Side-chain substitutions in a minibinder against a DUF1428 domain-containing protein

The surface covered by the binder consisted of a methionine-rich helical stretch, the loop following it and parts of nearby strands, with acidic side chains among the nonpolar ones. It belonged to a DUF1428 domain-containing protein from Pseudomonadota, and the sequence used may represent a single domain. All structures and binding effects described here were predicted by computation, not measured.

Target sequence: MTYFSGTVCAVPTANKQKYRDHAAKAWTIFRKYGATRMIETWGADVPRGKLTDFYGAVQAKEDETIVFSWIEWPDKPTSDAAWEKMMSDPEMEKMFDMPFDGTRMIYGGFTPVYERGAHSGADYYQGFLLAVPEKNRQVYAEMADEGWQMFEKLGALGMIENWGDYVPHGKLTDFYRATKAEDGEMPLFSWVAWPDRATCDAAAKQMEADMADFDMSRMPFDGMRMMWAGFEPLFDSADMARAA

Starting binder sequence: MSEEERNREIIREIRRLFEIVQEYGLDSPEGRRAAREIAELLEEVRGSKDPRIQEFRERFRGEAIDFLIDYFSER

The 75-residue binder made most of its contacts through its third helix. Each design was built on, and compared with, the best so far, called the working design.

The first design had aspartate in place of Glu58 and leucine in place of Phe60, both in the third helix. Glu58 had grazed target Tyr166, and Phe60 had rested on target Met87. The pair was predicted to bind worse and was dropped. Asp58 met Tyr166 and hydrogen-bonded to it through its own backbone, but Leu60 kept no stable contact, a loss that may have outweighed the gain.

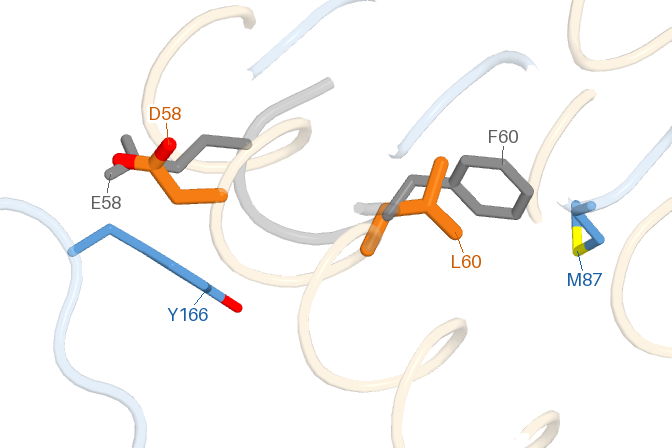
Aspartate in place of Glu58 and leucine in place of Phe60 near target Met87 and Tyr166, with old side chains gray, new ones orange and target residues blue. The close-ups each come from a single predicted structure, whose polar contacts are dashed; the text counts only contacts that most of the models share.

Methionine was next put in place of Ala64, a third-helix residue that only just reached target Met87. This was predicted to boost binding greatly and became the working design. Met64 lay against target Glu84 and Met87, probably filling space that alanine left empty. In addition, binder Phe67 reached Met87, while binder Arg46 met target Ala81 and formed a salt bridge with Glu84.

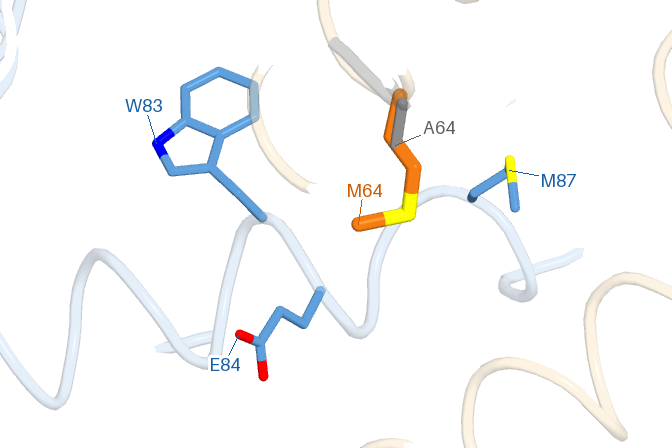
Methionine in place of Ala64, with target Trp83, Glu84 and Met87.

Arginine in place of Asp27 was combined with alanine in place of Gly62. Asp27, in a loop, had no lasting contact; Gly62, in the third helix, skimmed target Tyr107 and Tyr166. The design was predicted to bind better, and both substitutions were kept. Arg27 formed a salt bridge with target Glu93 and leaned on target Phe96. Ala62 touched target Pro168, and its backbone hydrogen-bonded to both tyrosines. Charge complementarity and a steadier helix were both plausible, inseparable explanations.

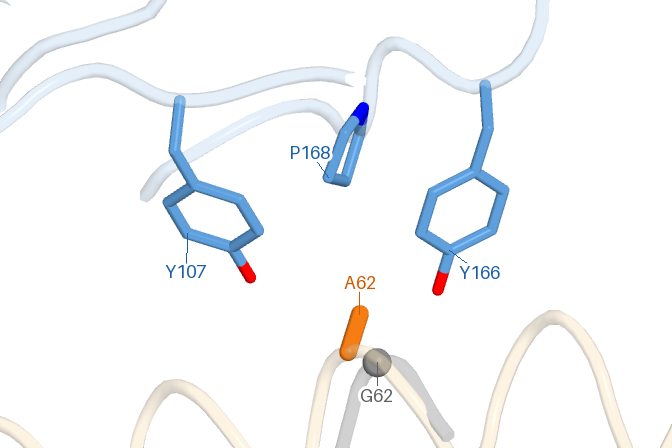
Alanine in place of Gly62, with target Tyr107, Tyr166 and Pro168.

Another design carried tryptophan in place of Ile65, which sat in the third helix against target Trp83 and Tyr107. It was predicted to diminish binding and was set aside. Trp65 hydrogen-bonded to the Trp83 backbone and reached target Met86, Met87, Met92 and Phe96, but left Tyr107. Binder Phe18, Val21 and Leu26 lost Met87, suggesting that the bulky ring disturbed the fit around that methionine.

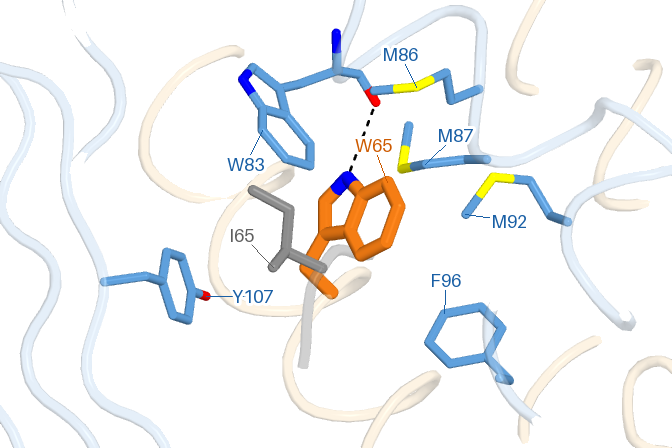
Tryptophan in place of Ile65, with target Trp83, Met86, Met87, Met92, Phe96 and Tyr107.

Further along that helix, arginine was tried in place of Leu68, which contacted target Met87 and Met92. The substitution was predicted to destabilize the complex severely and was rejected. Arg68 still touched Met87 and hydrogen-bonded to its backbone, but lost Met92, and binder Phe18, Val21 and Leu26 again parted from Met87. Burying a charge among methionines probably cost more than the hydrogen bond returned.

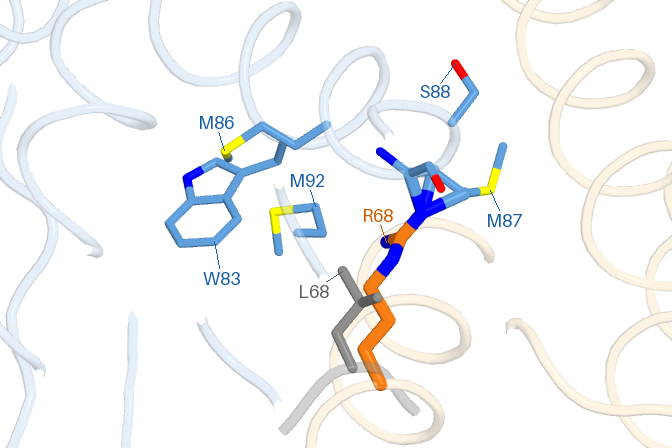
Arginine in place of Leu68, with target Trp83, Met86, Met87 and Met92.

The terminal loop received valine in place of Ser73 and arginine in place of Glu74. Ser73 had hydrogen-bonded to the backbone of target Gly102; Glu74 had touched target Asp97 and paired backbone to backbone with target Met98. The combination was predicted to be deleterious and was not retained. Val73, lacking a hydroxyl, merely brushed the target loop, and Arg74 made no steady contact, so the tail had likely lost its anchoring.

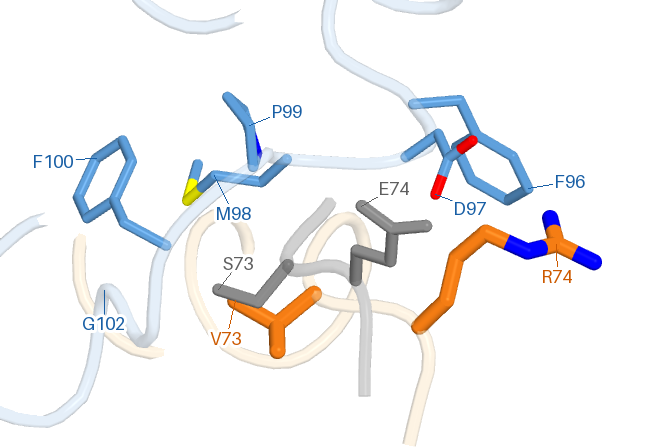
Valine in place of Ser73 and arginine in place of Glu74, with target Asp97, Met98, Phe100 and Gly102.

Methionine in place of Phe18 was paired with tyrosine in place of Asp70. From the first helix Phe18 contacted target Met87, whereas Asp70, in the third, hardly reached target Thr103. Predicted to bind far worse, this design was discarded. Both new residues kept much the same contacts, leaving the size of the effect unexplained, although binder Ala62 and Glu74 lost their hydrogen bonds to target Tyr107 and Met98, respectively.

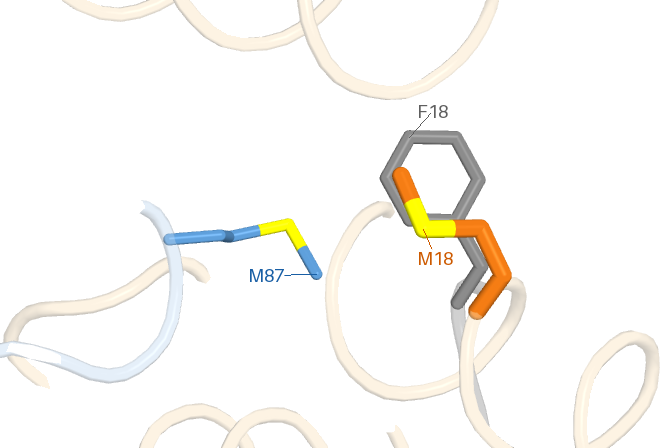
Methionine in place of Phe18, with target Met87.

A further design had serine in place of Arg27 and glutamate in place of Tyr71. Both old residues lay against target Phe96, and Arg27 also paired with target Glu93. The change was predicted to diminish binding and was not adopted. Neither replacement did more than graze Phe96, and the salt bridge disappeared. Exposing the ring and adding negative charge near Glu93 could each have contributed.

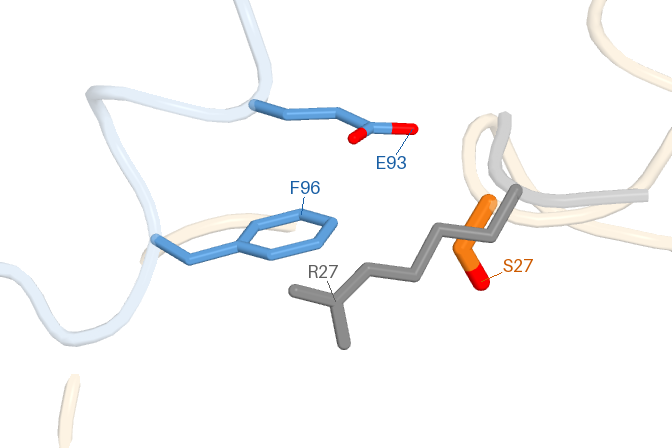
Serine in place of Arg27, with target Glu93 and Phe96.

Serine was also tested alone in place of Arg46, a loop residue that touched target Ala81 and formed a salt bridge with target Glu84, though close to the like charge of target Lys85. This was predicted to be strongly deleterious, and arginine stayed. Ser46 had no stable contact, and backbone hydrogen bonds from binder positions 62, 72 and 74 were lost. The long cationic side chain apparently helped seat the whole binder despite the neighboring lysine.

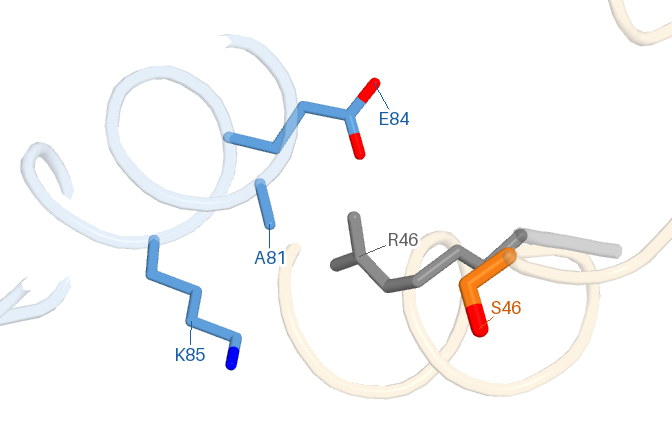
Serine in place of Arg46, with target Ala81, Glu84 and Lys85.

Tyrosine in place of Glu58 came with leucine in place of Phe72. By now Glu58 contacted target Tyr166, while Phe72, ending the third helix, lay on target Met92, Met95 and Phe96 and made backbone hydrogen bonds to target Asp97 and Met98. The pair was predicted to be about neutral, leaving the working design unchanged. Tyr58 added a hydrogen bond to the backbone of target Val167. Leu72 kept the nonpolar contacts and touched Met98, but lost the bond to it. Gains and losses may have cancelled.

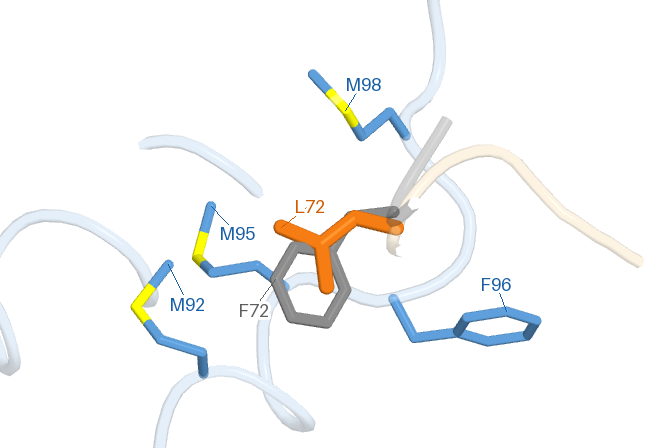
Leucine in place of Phe72, with target Met92, Met95, Phe96 and Met98.

In the second helix, leucine was put in place of Ile38, another neighbor of target Met87. The design was predicted to bind much worse and was abandoned. Leu38 held no steady contact, and binder Val21 also lost Met87. Because the two side chains are isomers, shape was the likely cause.

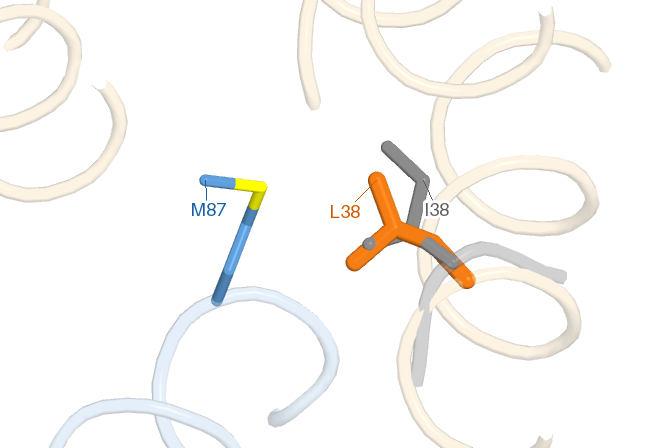
Leucine in place of Ile38, with target Met87.

Phenylalanine in place of Tyr71 removed the hydroxyl from a ring resting on target Phe96. It was predicted to destabilize the complex, so tyrosine remained. Phe71 still met Phe96, and the local contacts offered no clear reason; farther away, binder Val21 and Phe67 lost target Met87.

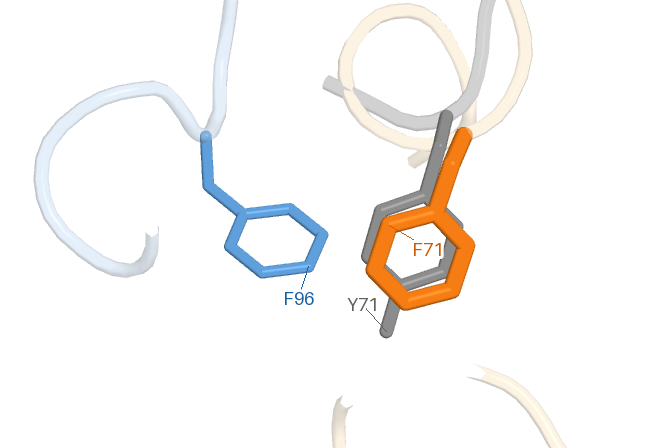
Phenylalanine in place of Tyr71, with target Phe96.

Valine in place of Arg36 accompanied asparagine in place of Asp66. Arg36, in the second helix, skirted target Ser88, and Asp66, in the third, hydrogen-bonded to target Tyr107. The pair was predicted to be highly deleterious and was dropped. No reliable binding arrangement emerged, so new contacts could not be assigned. Asparagine may have accepted the hydrogen bond less well, or valine may have weakened its helix.

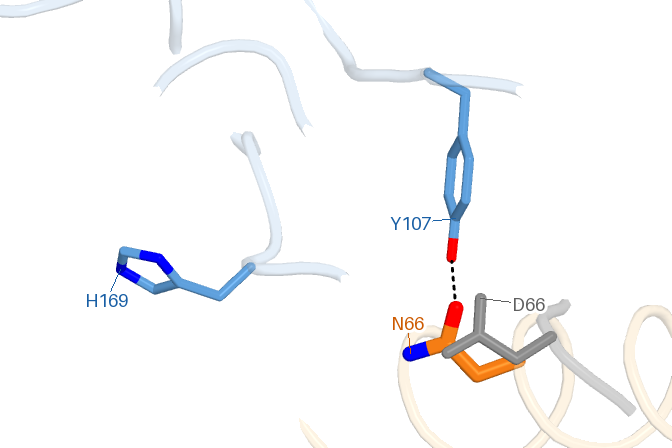
Asparagine in place of Asp66, with target Tyr107 and His169.

Leucine in place of Phe67 and methionine in place of Phe72 removed third-helix rings that contacted target Met87 and the patch around target Met92, respectively. Together they were predicted to diminish binding sharply, and neither was kept. Leu67 scarcely reached Met87, and Met72 touched target Met98 but lost Met92 and the backbone bond to target Asp97. Thinner coverage of either methionine could have been responsible.

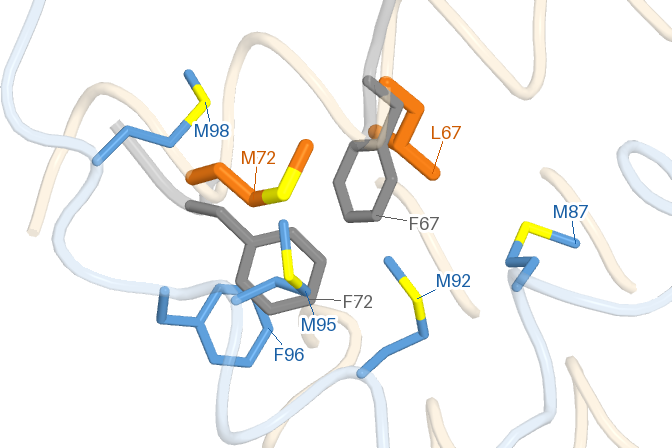
Leucine in place of Phe67 and methionine in place of Phe72, with target Met87, Met92, Met95, Phe96 and Met98.

Methionine in place of Leu68 was joined by leucine in place of Ile69. Leu68 contacted target Met87 and Met92, and Ile69 lay on target Gly102, Met105 and Tyr107. The result was predicted to stabilize the complex and became the working design. Met68 exchanged Met92 for target Met86, Leu69 kept the same partners, and binder Asp70 settled against target Thr103, although binder Ile38 left Met87. Flexible, uncharged methionine may have fitted better, or leucine may have favored the helix.

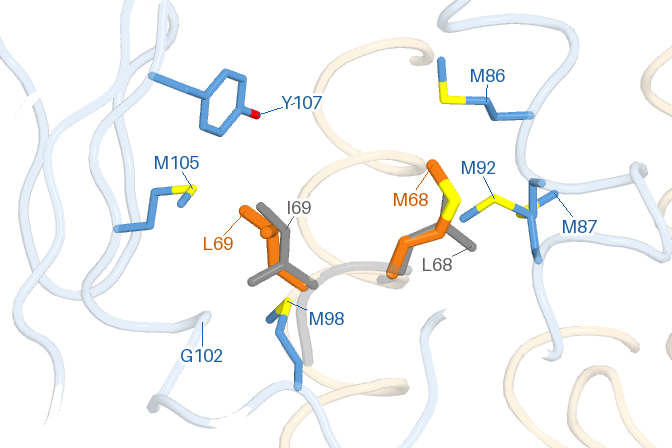
Methionine in place of Leu68 and leucine in place of Ile69, with target Met86, Met87, Met92, Gly102, Met105 and Tyr107.

Serine in place of Ala35 was combined with arginine in place of Phe67. Both old residues touched target Met87, and Ala35, in the second helix, also met target Ser88. The design was predicted to bind far worse and was rejected. Ser35 preserved its contacts, whereas Arg67 made none that lasted. Loss of the ring was a plausible cause, though a hydroxyl beside Met87 may also have hurt.

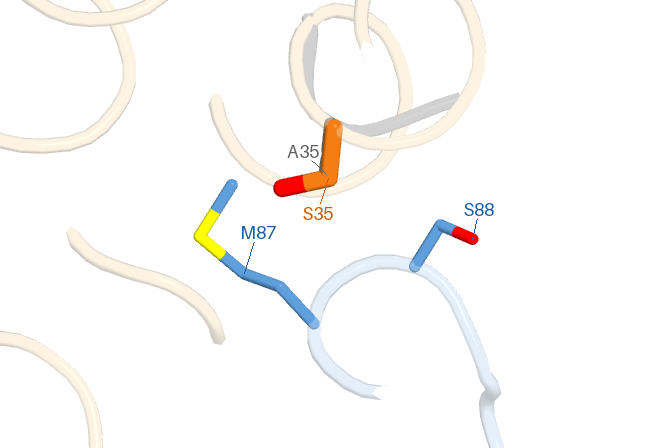
Serine in place of Ala35, with target Met87 and Ser88.

The best design overall carried Arg27, Ala62, Met64, Met68 and Leu69. It was predicted to bind far better than the starting binder, with a confidently modelled interface.

Final binder sequence: MSEEERNREIIREIRRLFEIVQEYGLRSPEGRRAAREIAELLEEVRGSKDPRIQEFRERFRAEMIDFMLDYFSER

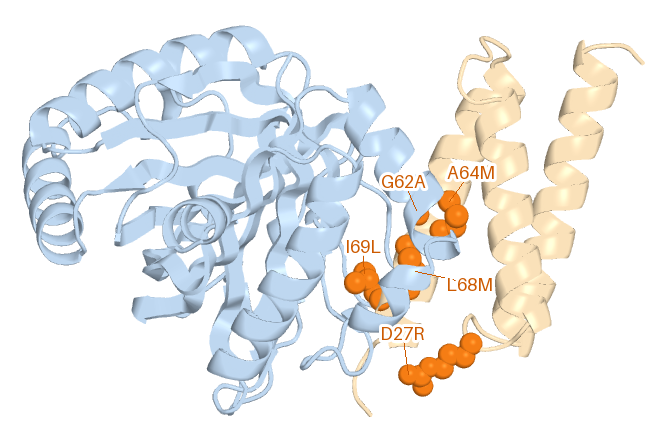
The whole final complex, with the target pale blue, the binder pale orange and side chains differing from the start as orange spheres.

Above all, the predictions favored a close nonpolar enclosure of target Met87, with methionine at binder position 64, isoleucine at 38 and, on evidence from paired substitutions, phenylalanine at 18, 60 and 67 and methionine at 68. Target Glu84 called for a positive partner, notably binder Arg46 alongside Arg57 and Arg61, and binder Arg27 appeared to suit target Glu93. Around target Tyr107, the preferred binder had Ala62, Ile65, Leu69 and a hydrogen-bonding Asp66. The patch around target Phe96 favored tyrosine at binder position 71 and phenylalanine, or possibly leucine, at 72, with binder Ser73 and Glu74 bonded to the target loop's backbone. The predictions argued against charge beside the methionines, tryptophan at position 65, shortening Arg46, and assuming that conservative substitutions would be harmless.